# Side-chain changes in a nanobody against a Cronobacter gp18 domain protein

The target was the cyanophage baseplate Pam3 plug gp18 domain-containing protein from Cronobacter.

Target sequence: MGNYEIPLTPDNQHFSIDLNGSTYQLRLIWRDGAWIMDIEDTAGQRRLNGLPLLPGVDLLAQHSHLAFGFALRVVSDDGAPPGENTLGITSRLYVLTEPL

Starting nanobody, numbered sequentially along the chain: QVQLQESGGGLVQAGGSLRLSCTTSGFTFSEYNMSWFRQAPGEEREFVGAISRLGNVKYYADSVKGRFTISRDNAKNTFYLQMNSLKTEDTAVYYCAAFRDPDRLSKDPEYMAYWGQGTQVTVSS

Computed backbone of the complex, before any changes:
């Protein structure tokens, strides 16, 4: 339904995104051969660190108890995890939300 | 005929606030993701922020986060930019734009199908 690309670059980055009326801070860091994501709502109520960007799965699937209300999925042209220089280029992050 | 028309620009002191509006017609506004861009003299258009067609996903450029807020009213076919704590660096022509693809939010102006004419914002020190 609501499937939107989150525009990333192949750089370590930290930015805000508003999802379903809540503001989240996303941090992306290249570490030990992988892109690692941290996500926190700005109110500080929910924080999840150390999520590797892996294609083919909802990055939040094991954390449904946090009730984010959306899914995060990586889609890569070659099916591989994003490389140091491919994030936001051939490997893209999508948020999947329900329509309101 | 598709029209996007910005309003609310003007002269404001640093630290002040302005609210821009983008009124739209000629397309089904509720089906389009929307964005604000800005352009200072001699520079390329710079992404400011984007909002999904449903209003539930919003992105901001780092330079404006925490100071600017995007919103939309699909019943009024209108898209808004609330600008607070304005700085002289915010001086630019501000453009609203509609995305070509209903499933994409991008910072790249090449993904826009329709553009407004722009409204001047001038921030004095």
């Amino acid at each position: 339904m609501g499937n939107y690309e989150i525009p990333l670059t192949p750089d370590n980055q930290h930015f805000s995104i508003d999802l379903n009326g809540s503001t989240y801070q996303l941090r992306l860091i290249w570490r030990d051969g992988a892109w690692i994501m941290d996500i926190e709502d700005t109110a500080g109520q929910r924080r999840l660190n150390g999520l590797p960007l892996l294609p083919g799965v909802d990055l939040l699937a094991q954390h449904s108890h946090l009730a984010f209300g959306f899914a995060l999925r990586v889609v890569s042209d070659d099916g591989a995890p994003p490389g140091e220089n491919t994030l936001g280029i051939t490997s893209r992050l999508y948020v999947l939300t329900e329509p309101l | 005929q598709v029209q996007l028309q910005e309003s609310g620009g003007g002269l404001v002191q640093a630290g002040g606030s302005l609210r821009l509006s983008c009124t739209t017609s000629g397309f089904t506004f509720s089906e389009y993701n929307m964005s604000w861009f800005r352009q200072a003299p001699g520079e390329e258009r710079e992404f400011v922020g984007a909002i999904s067609r449903l209003g539930n996903v919003k992105y901001y450029a780092d330079s404006v986060k925490g100071r600017f807020t995007i919103s939309r009213d699909n019943a009024k076919n209108t898209f808004y930019l609330q600008m607070n704590s304005l700085k002289t660096e915010d001086t630019a022509v501000y453009y609203c734009a509609a995305f070509r693809d209903p499933d994409r939010l991008s910072k790249d102006p090449e993904y826009m199908a329709y553009w407004g004419q722009g409204t001047q914002v001038t921030v004095s020190s």

All structures and changes in binding described here were predicted by computation, not measured.

## The loops around target Tyr4

Histidine in place of Tyr32 in CDR1, with tyrosine in place of Asp103 in CDR3, was predicted to impair binding relative to the starting nanobody. Tyr32 had made no consistent target contact, and Asp103 had only grazed target Asn3, Tyr4 and Glu5. The new complex could not be modelled reliably, so the cause remained unclear, and neither change was kept.

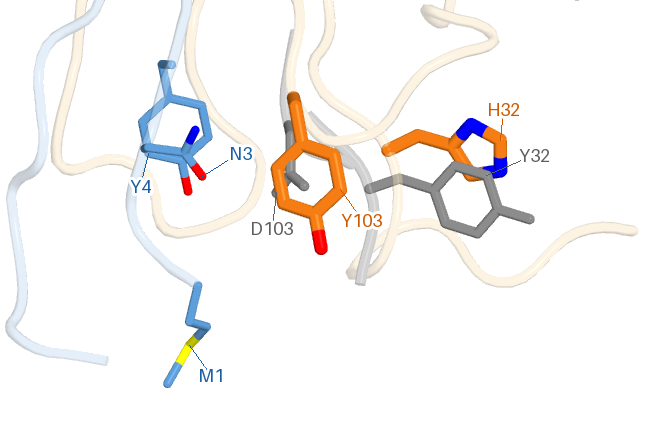
Tyrosine in place of Asp103 and histidine in place of Tyr32, with old side chains gray, new ones orange, and target Met1, Asn3 and Tyr4 blue. These views use one predicted model apiece and draw its polar contacts as dashes; the description keeps to bonds found in a majority of the models.

Glycine in place of Asn33 in CDR1 and isoleucine in place of Val57 in CDR2 were together computed to be unfavorable. Both original residues had rested against target Tyr4, and Val57 also against Leu19. Removing one side chain or enlarging the other may have spoiled that fit, although no dependable structure emerged. The starting nanobody remained the best design so far.

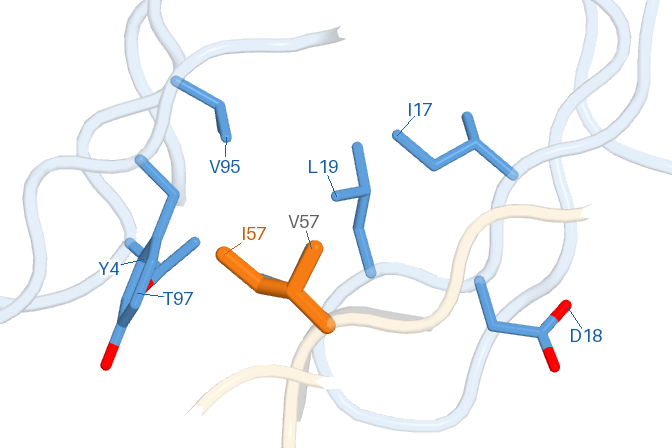
Isoleucine in place of Val57, with target residues including Tyr4, Ile17 and Leu19.

Phenylalanine in place of Tyr59 in CDR2 left predicted binding about the same and was not adopted. The ring still met target Pro7 but exchanged Ile6 and Ile17 for Phe15, while binder Lys107 lost its contact with Pro7. Either aromatic ring appeared to suit this nonpolar patch, suggesting that the hydroxyl contributed little.

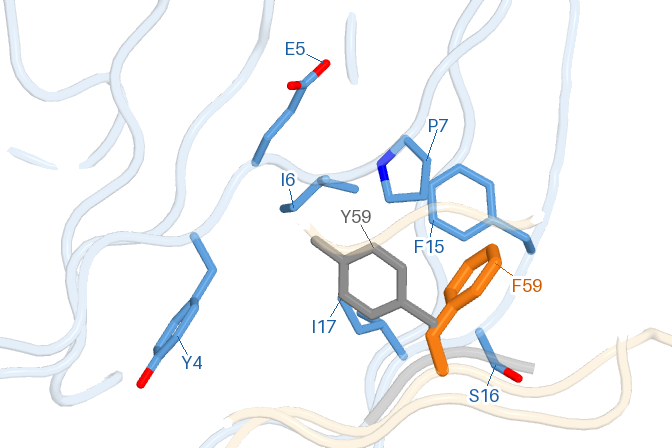
Phenylalanine in place of Tyr59, with target residues including Ile6, Pro7, Phe15 and Ile17.

A design with tryptophan in place of Arg53 and aspartate in place of Leu54, both in CDR2, was predicted to impair binding severely and was set aside. Arg53 had hydrogen-bonded to target Tyr4, and Leu54 had lain against target Pro99. The new arrangement was uncertain, but either a bulky ring near Tyr4 or a charge beside the nonpolar proline could have been responsible.

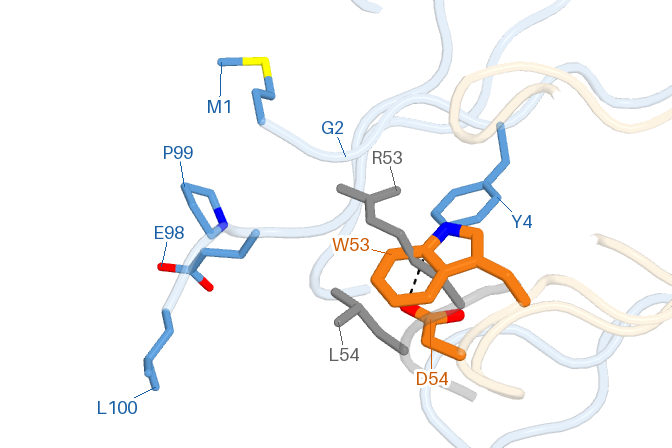
Tryptophan in place of Arg53 and aspartate in place of Leu54, with target residues including Tyr4, Glu98 and Pro99.

Methionine in place of Asn33, threonine in place of Asn56 and asparagine in place of Asp103, one change in each CDR, were jointly predicted to improve binding. Met33 maintained the contact with target Tyr4. Thr56 kept the backbone hydrogen bond to target Asn20 and the hydrogen bond to Thr97, but gave up the other contacts with Asn20 and Leu100.

Asn103 formed a backbone-to-backbone hydrogen bond with target Glu5, while binder Leu105 and Lys107 lost contact with target Tyr4 and Pro7, respectively. Removing a negative charge near Glu5 may have helped, but no change could be credited alone. All three were carried forward.

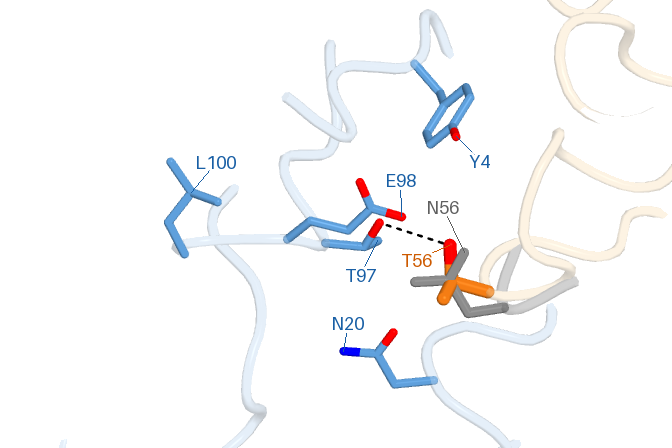
Threonine in place of Asn56, with target residues including Asn20, Thr97 and Leu100.

## CDR3 and CDR2 along the target's N-terminal strand

Against this new best design so far, serine in place of Arg104 in CDR3 was computed to be strongly unfavorable. The arginine had lain along target Glu5 and formed a salt bridge with it, despite the nearby positive charge of target Arg92. The serine design could not be placed reliably, but a short, neutral side chain cannot supply that bridge. Arg104 was retained.

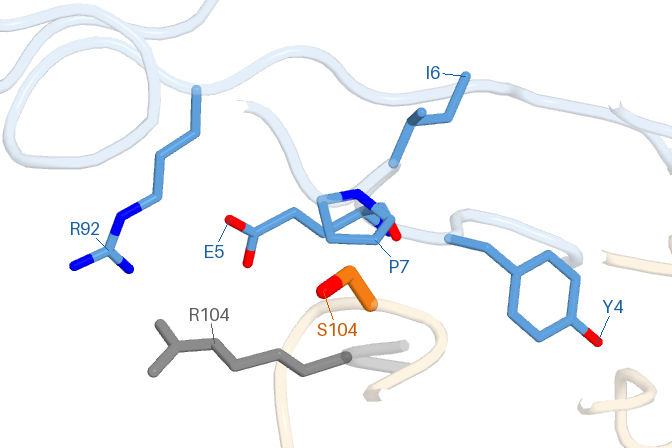
Serine in place of Arg104, overlaid on the earlier design's pose, with target residues including Glu5 and Arg92.

Combining asparagine in place of Thr56, arginine in place of Asn103 and glycine in place of Leu105 was predicted to impair binding greatly. Thr56 and Asn103 had made backbone hydrogen bonds to target Asn20 and Glu5, respectively, and Leu105 had touched target Pro7. Glycine would remove that nonpolar contact and might loosen CDR3, but the modelled complex was too uncertain to show this. None of the changes was kept.

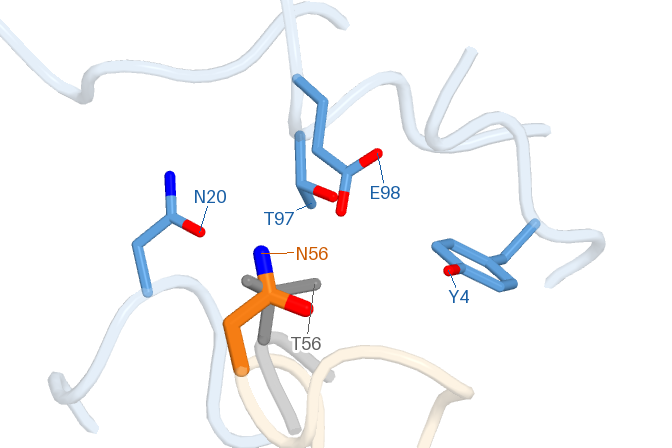
Asparagine in place of Thr56, overlaid on the earlier design's pose, with target residues including Asn20 and Thr97.

Histidine in place of Tyr32, this time with serine in place of Arg53, was computed to be favorable, and both changes were carried forward. Arg53 had by then only brushed target Met1 and Tyr4, whereas Ser53 hydrogen-bonded to Tyr4. Binder Asn103 also gained contact with that tyrosine. Position 32 had no consistent target contact before or after, so the small, polar serine was the likelier contributor, though it was not tested alone.

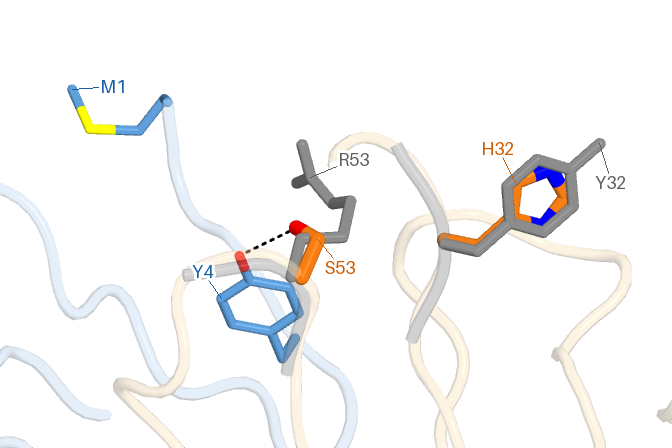
Serine in place of Arg53 and histidine in place of Tyr32, with target Met1 and Tyr4.

Tyrosine in place of Ser53, asparagine in place of Thr56 and tyrosine in place of Leu105 gave a design computed to be highly unfavorable, which was dropped. Ser53 and Thr56 had hydrogen-bonded to target Tyr4 and Thr97, respectively, and Leu105 had rested on target Pro7. The added rings may have crowded the interface, but there was no trustworthy structure to confirm it.

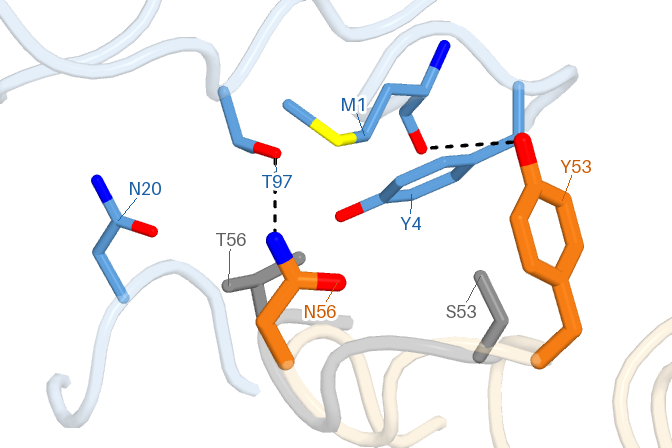
Asparagine in place of Thr56 and tyrosine in place of Ser53, with target Met1, Tyr4, Asn20 and Thr97.

## Side chains facing target Tyr4 and Glu5

Histidine in place of Leu54 in CDR2 was predicted to impair binding. Leucine had made only glancing contact with target Tyr4 and Glu98, whereas histidine formed a hydrogen bond to Tyr4. The contacts therefore did not explain the result, and Leu54 stayed.

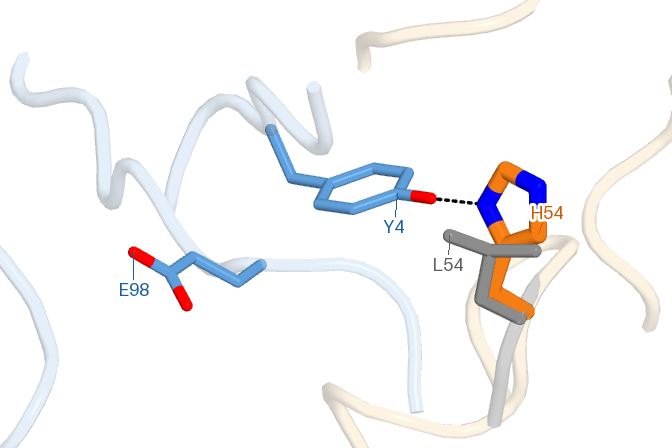
Histidine in place of Leu54, with target Tyr4 and Glu98.

With valine in place of Arg104 in CDR3, binding was predicted to be severely impaired. Valine scarcely reached target Glu5, the salt bridge disappeared, and binder Asn103 lost its contact with target Tyr4. Together with the serine result, this suggested that the position needed arginine's length, its positive charge or both. The arginine was again retained.

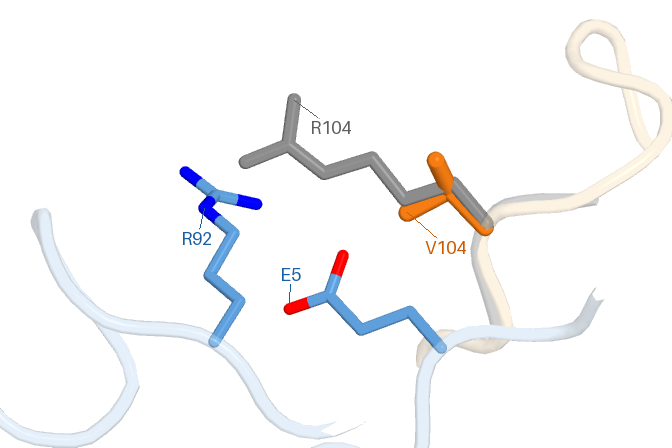
Valine in place of Arg104, with target Glu5 and Arg92.

Glycine in place of Ser52 in CDR2 was computed to be unfavorable and was not kept. Serine had sat against target Tyr4, which glycine hardly touched, although binder Ser53 gained a backbone hydrogen bond to that residue. Even a small side chain here apparently helped to support the tyrosine or steady the loop.

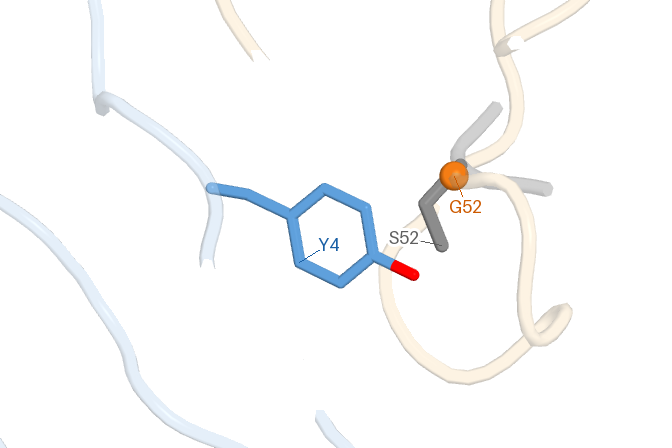
Glycine in place of Ser52, with target Tyr4.

Phenylalanine in place of Leu54 was predicted to impair binding. The ring settled against target Pro99, replacing leucine's marginal contacts with target Tyr4 and Glu98. As with histidine, a new contact brought no benefit, perhaps because a rigid ring fitted this part of CDR2 less well than leucine. The best design so far was unchanged.

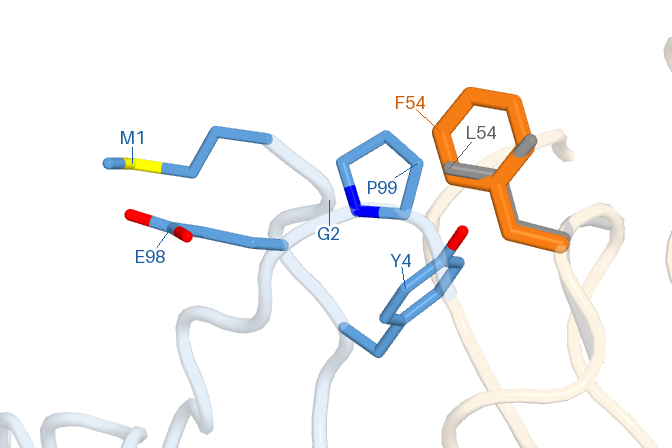
Phenylalanine in place of Leu54, with target residues including Tyr4, Glu98 and Pro99.

## Backbone pairing at target Glu5 and Asn20

Threonine in place of Asn103 in CDR3 was predicted to improve binding greatly and was carried forward. It preserved the backbone pairing with target Glu5 but gave up asparagine's hydrogen bond to the target Asn3 backbone and its contact with Tyr4. Binder Leu105 gained contacts with target Tyr4 and Ile6, while binder Tyr59 lost those with target Pro7 and Phe15. Threonine's branched side chain favors an extended backbone, which may have aligned CDR3 with the target strand and seated Leu105 more closely.

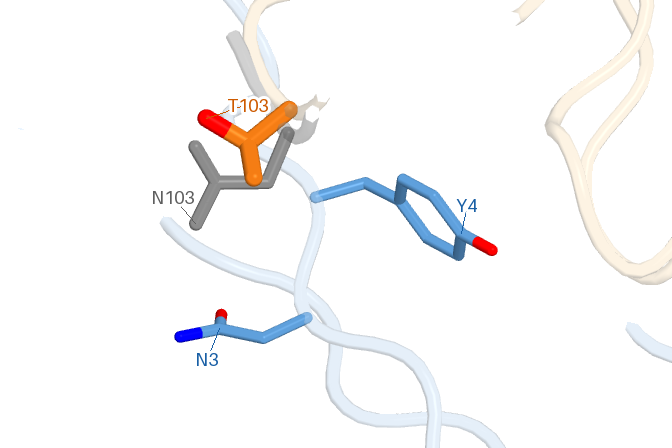
Threonine in place of Asn103, with target Asn3 and Tyr4.

Phenylalanine in place of Thr56 in CDR2 was computed to be strongly unfavorable. It kept the backbone bond to target Asn20 and lay against Leu19, Asn20, Phe70 and Thr97, but lost the hydrogen bond to Thr97. Binder Tyr59 regained contact with target Pro7. However, binder Leu54 lost a backbone hydrogen bond to target Tyr4, and binder Leu105 lost both its Tyr4 contact and its backbone pairing with target Glu5. Accommodating the ring may have shifted the whole nanobody, and Thr56 was retained.

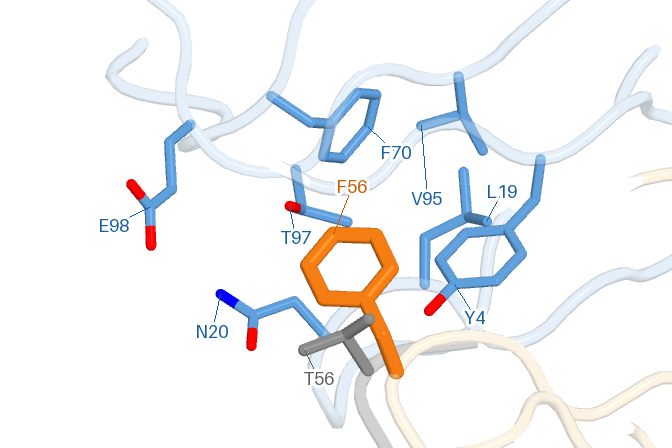
Phenylalanine in place of Thr56, with target residues including Leu19, Asn20, Phe70 and Thr97.

Tyrosine in place of Pro102, asparagine in place of Thr103 and histidine in place of Leu105, all in CDR3, were predicted to impair binding severely and were not adopted. Pro102 had only skimmed target Tyr4, whereas Leu105 had contacted the target from Tyr4 to Pro7 and, like Thr103, paired with the Glu5 backbone. No reliable complex was obtained. Asparagine had already compared poorly with threonine at position 103, and losing the leucine may have added to the cost.

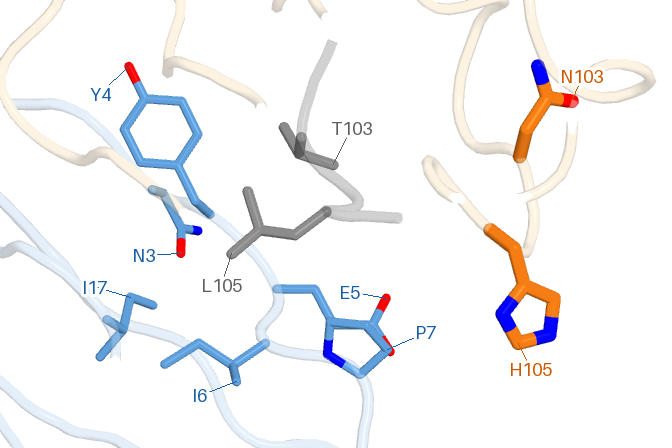
Histidine in place of Leu105 and asparagine in place of Thr103, overlaid on the earlier design's pose, with target Asn3 to Pro7 and Ile17.

## The whole interface

The best design overall differed from the starting nanobody by His32, Met33, Ser53, Thr56 and Thr103. Together these changes were predicted to improve binding greatly, and the interface was modelled with confidence.

Final sequence: QVQLQESGGGLVQAGGSLRLSCTTSGFTFSEHMMSWFRQAPGEEREFVGAISSLGTVKYYADSVKGRFTISRDNAKNTFYLQMNSLKTEDTAVYYCAAFRDPTRLSKDPEYMAYWGQGTQVTVSS

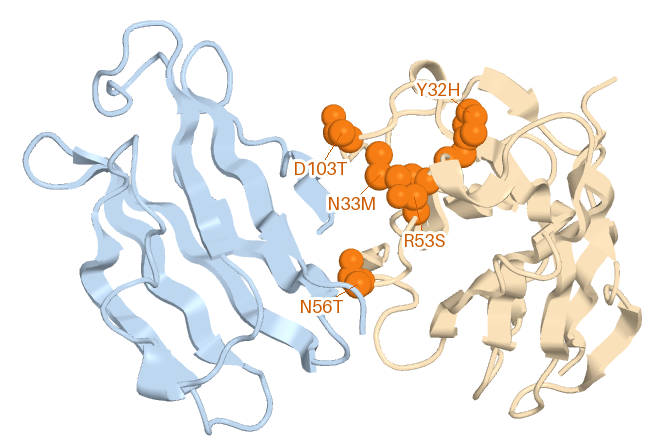
The final complex, with the target pale blue, the binder pale orange and the side chains that differ from the start as orange spheres.

The predictions favored a binder that surrounded target Tyr4 with small or aliphatic residues: Met33, Ser52, Ser53, Leu54, Val57 and Leu105. They also favored backbone pairing in two regions, from binder Thr56 and Lys58 to target Asn20 and Asp18, and from binder Thr103 and Leu105 to target Glu5. The clearest preferences were for threonine at 103, a long, positive side chain at 104 to reach Glu5, and a compact polar residue at 56 to hydrogen-bond with target Thr97. Position 59 accepted either tyrosine or phenylalanine.

The predictions disfavored short, neutral residues at 104, glycine at 52, and rings at 54 or 56, even when those rings made new contacts. Every design that replaced Leu105 was also computed to be strongly unfavorable, although each carried other changes as well.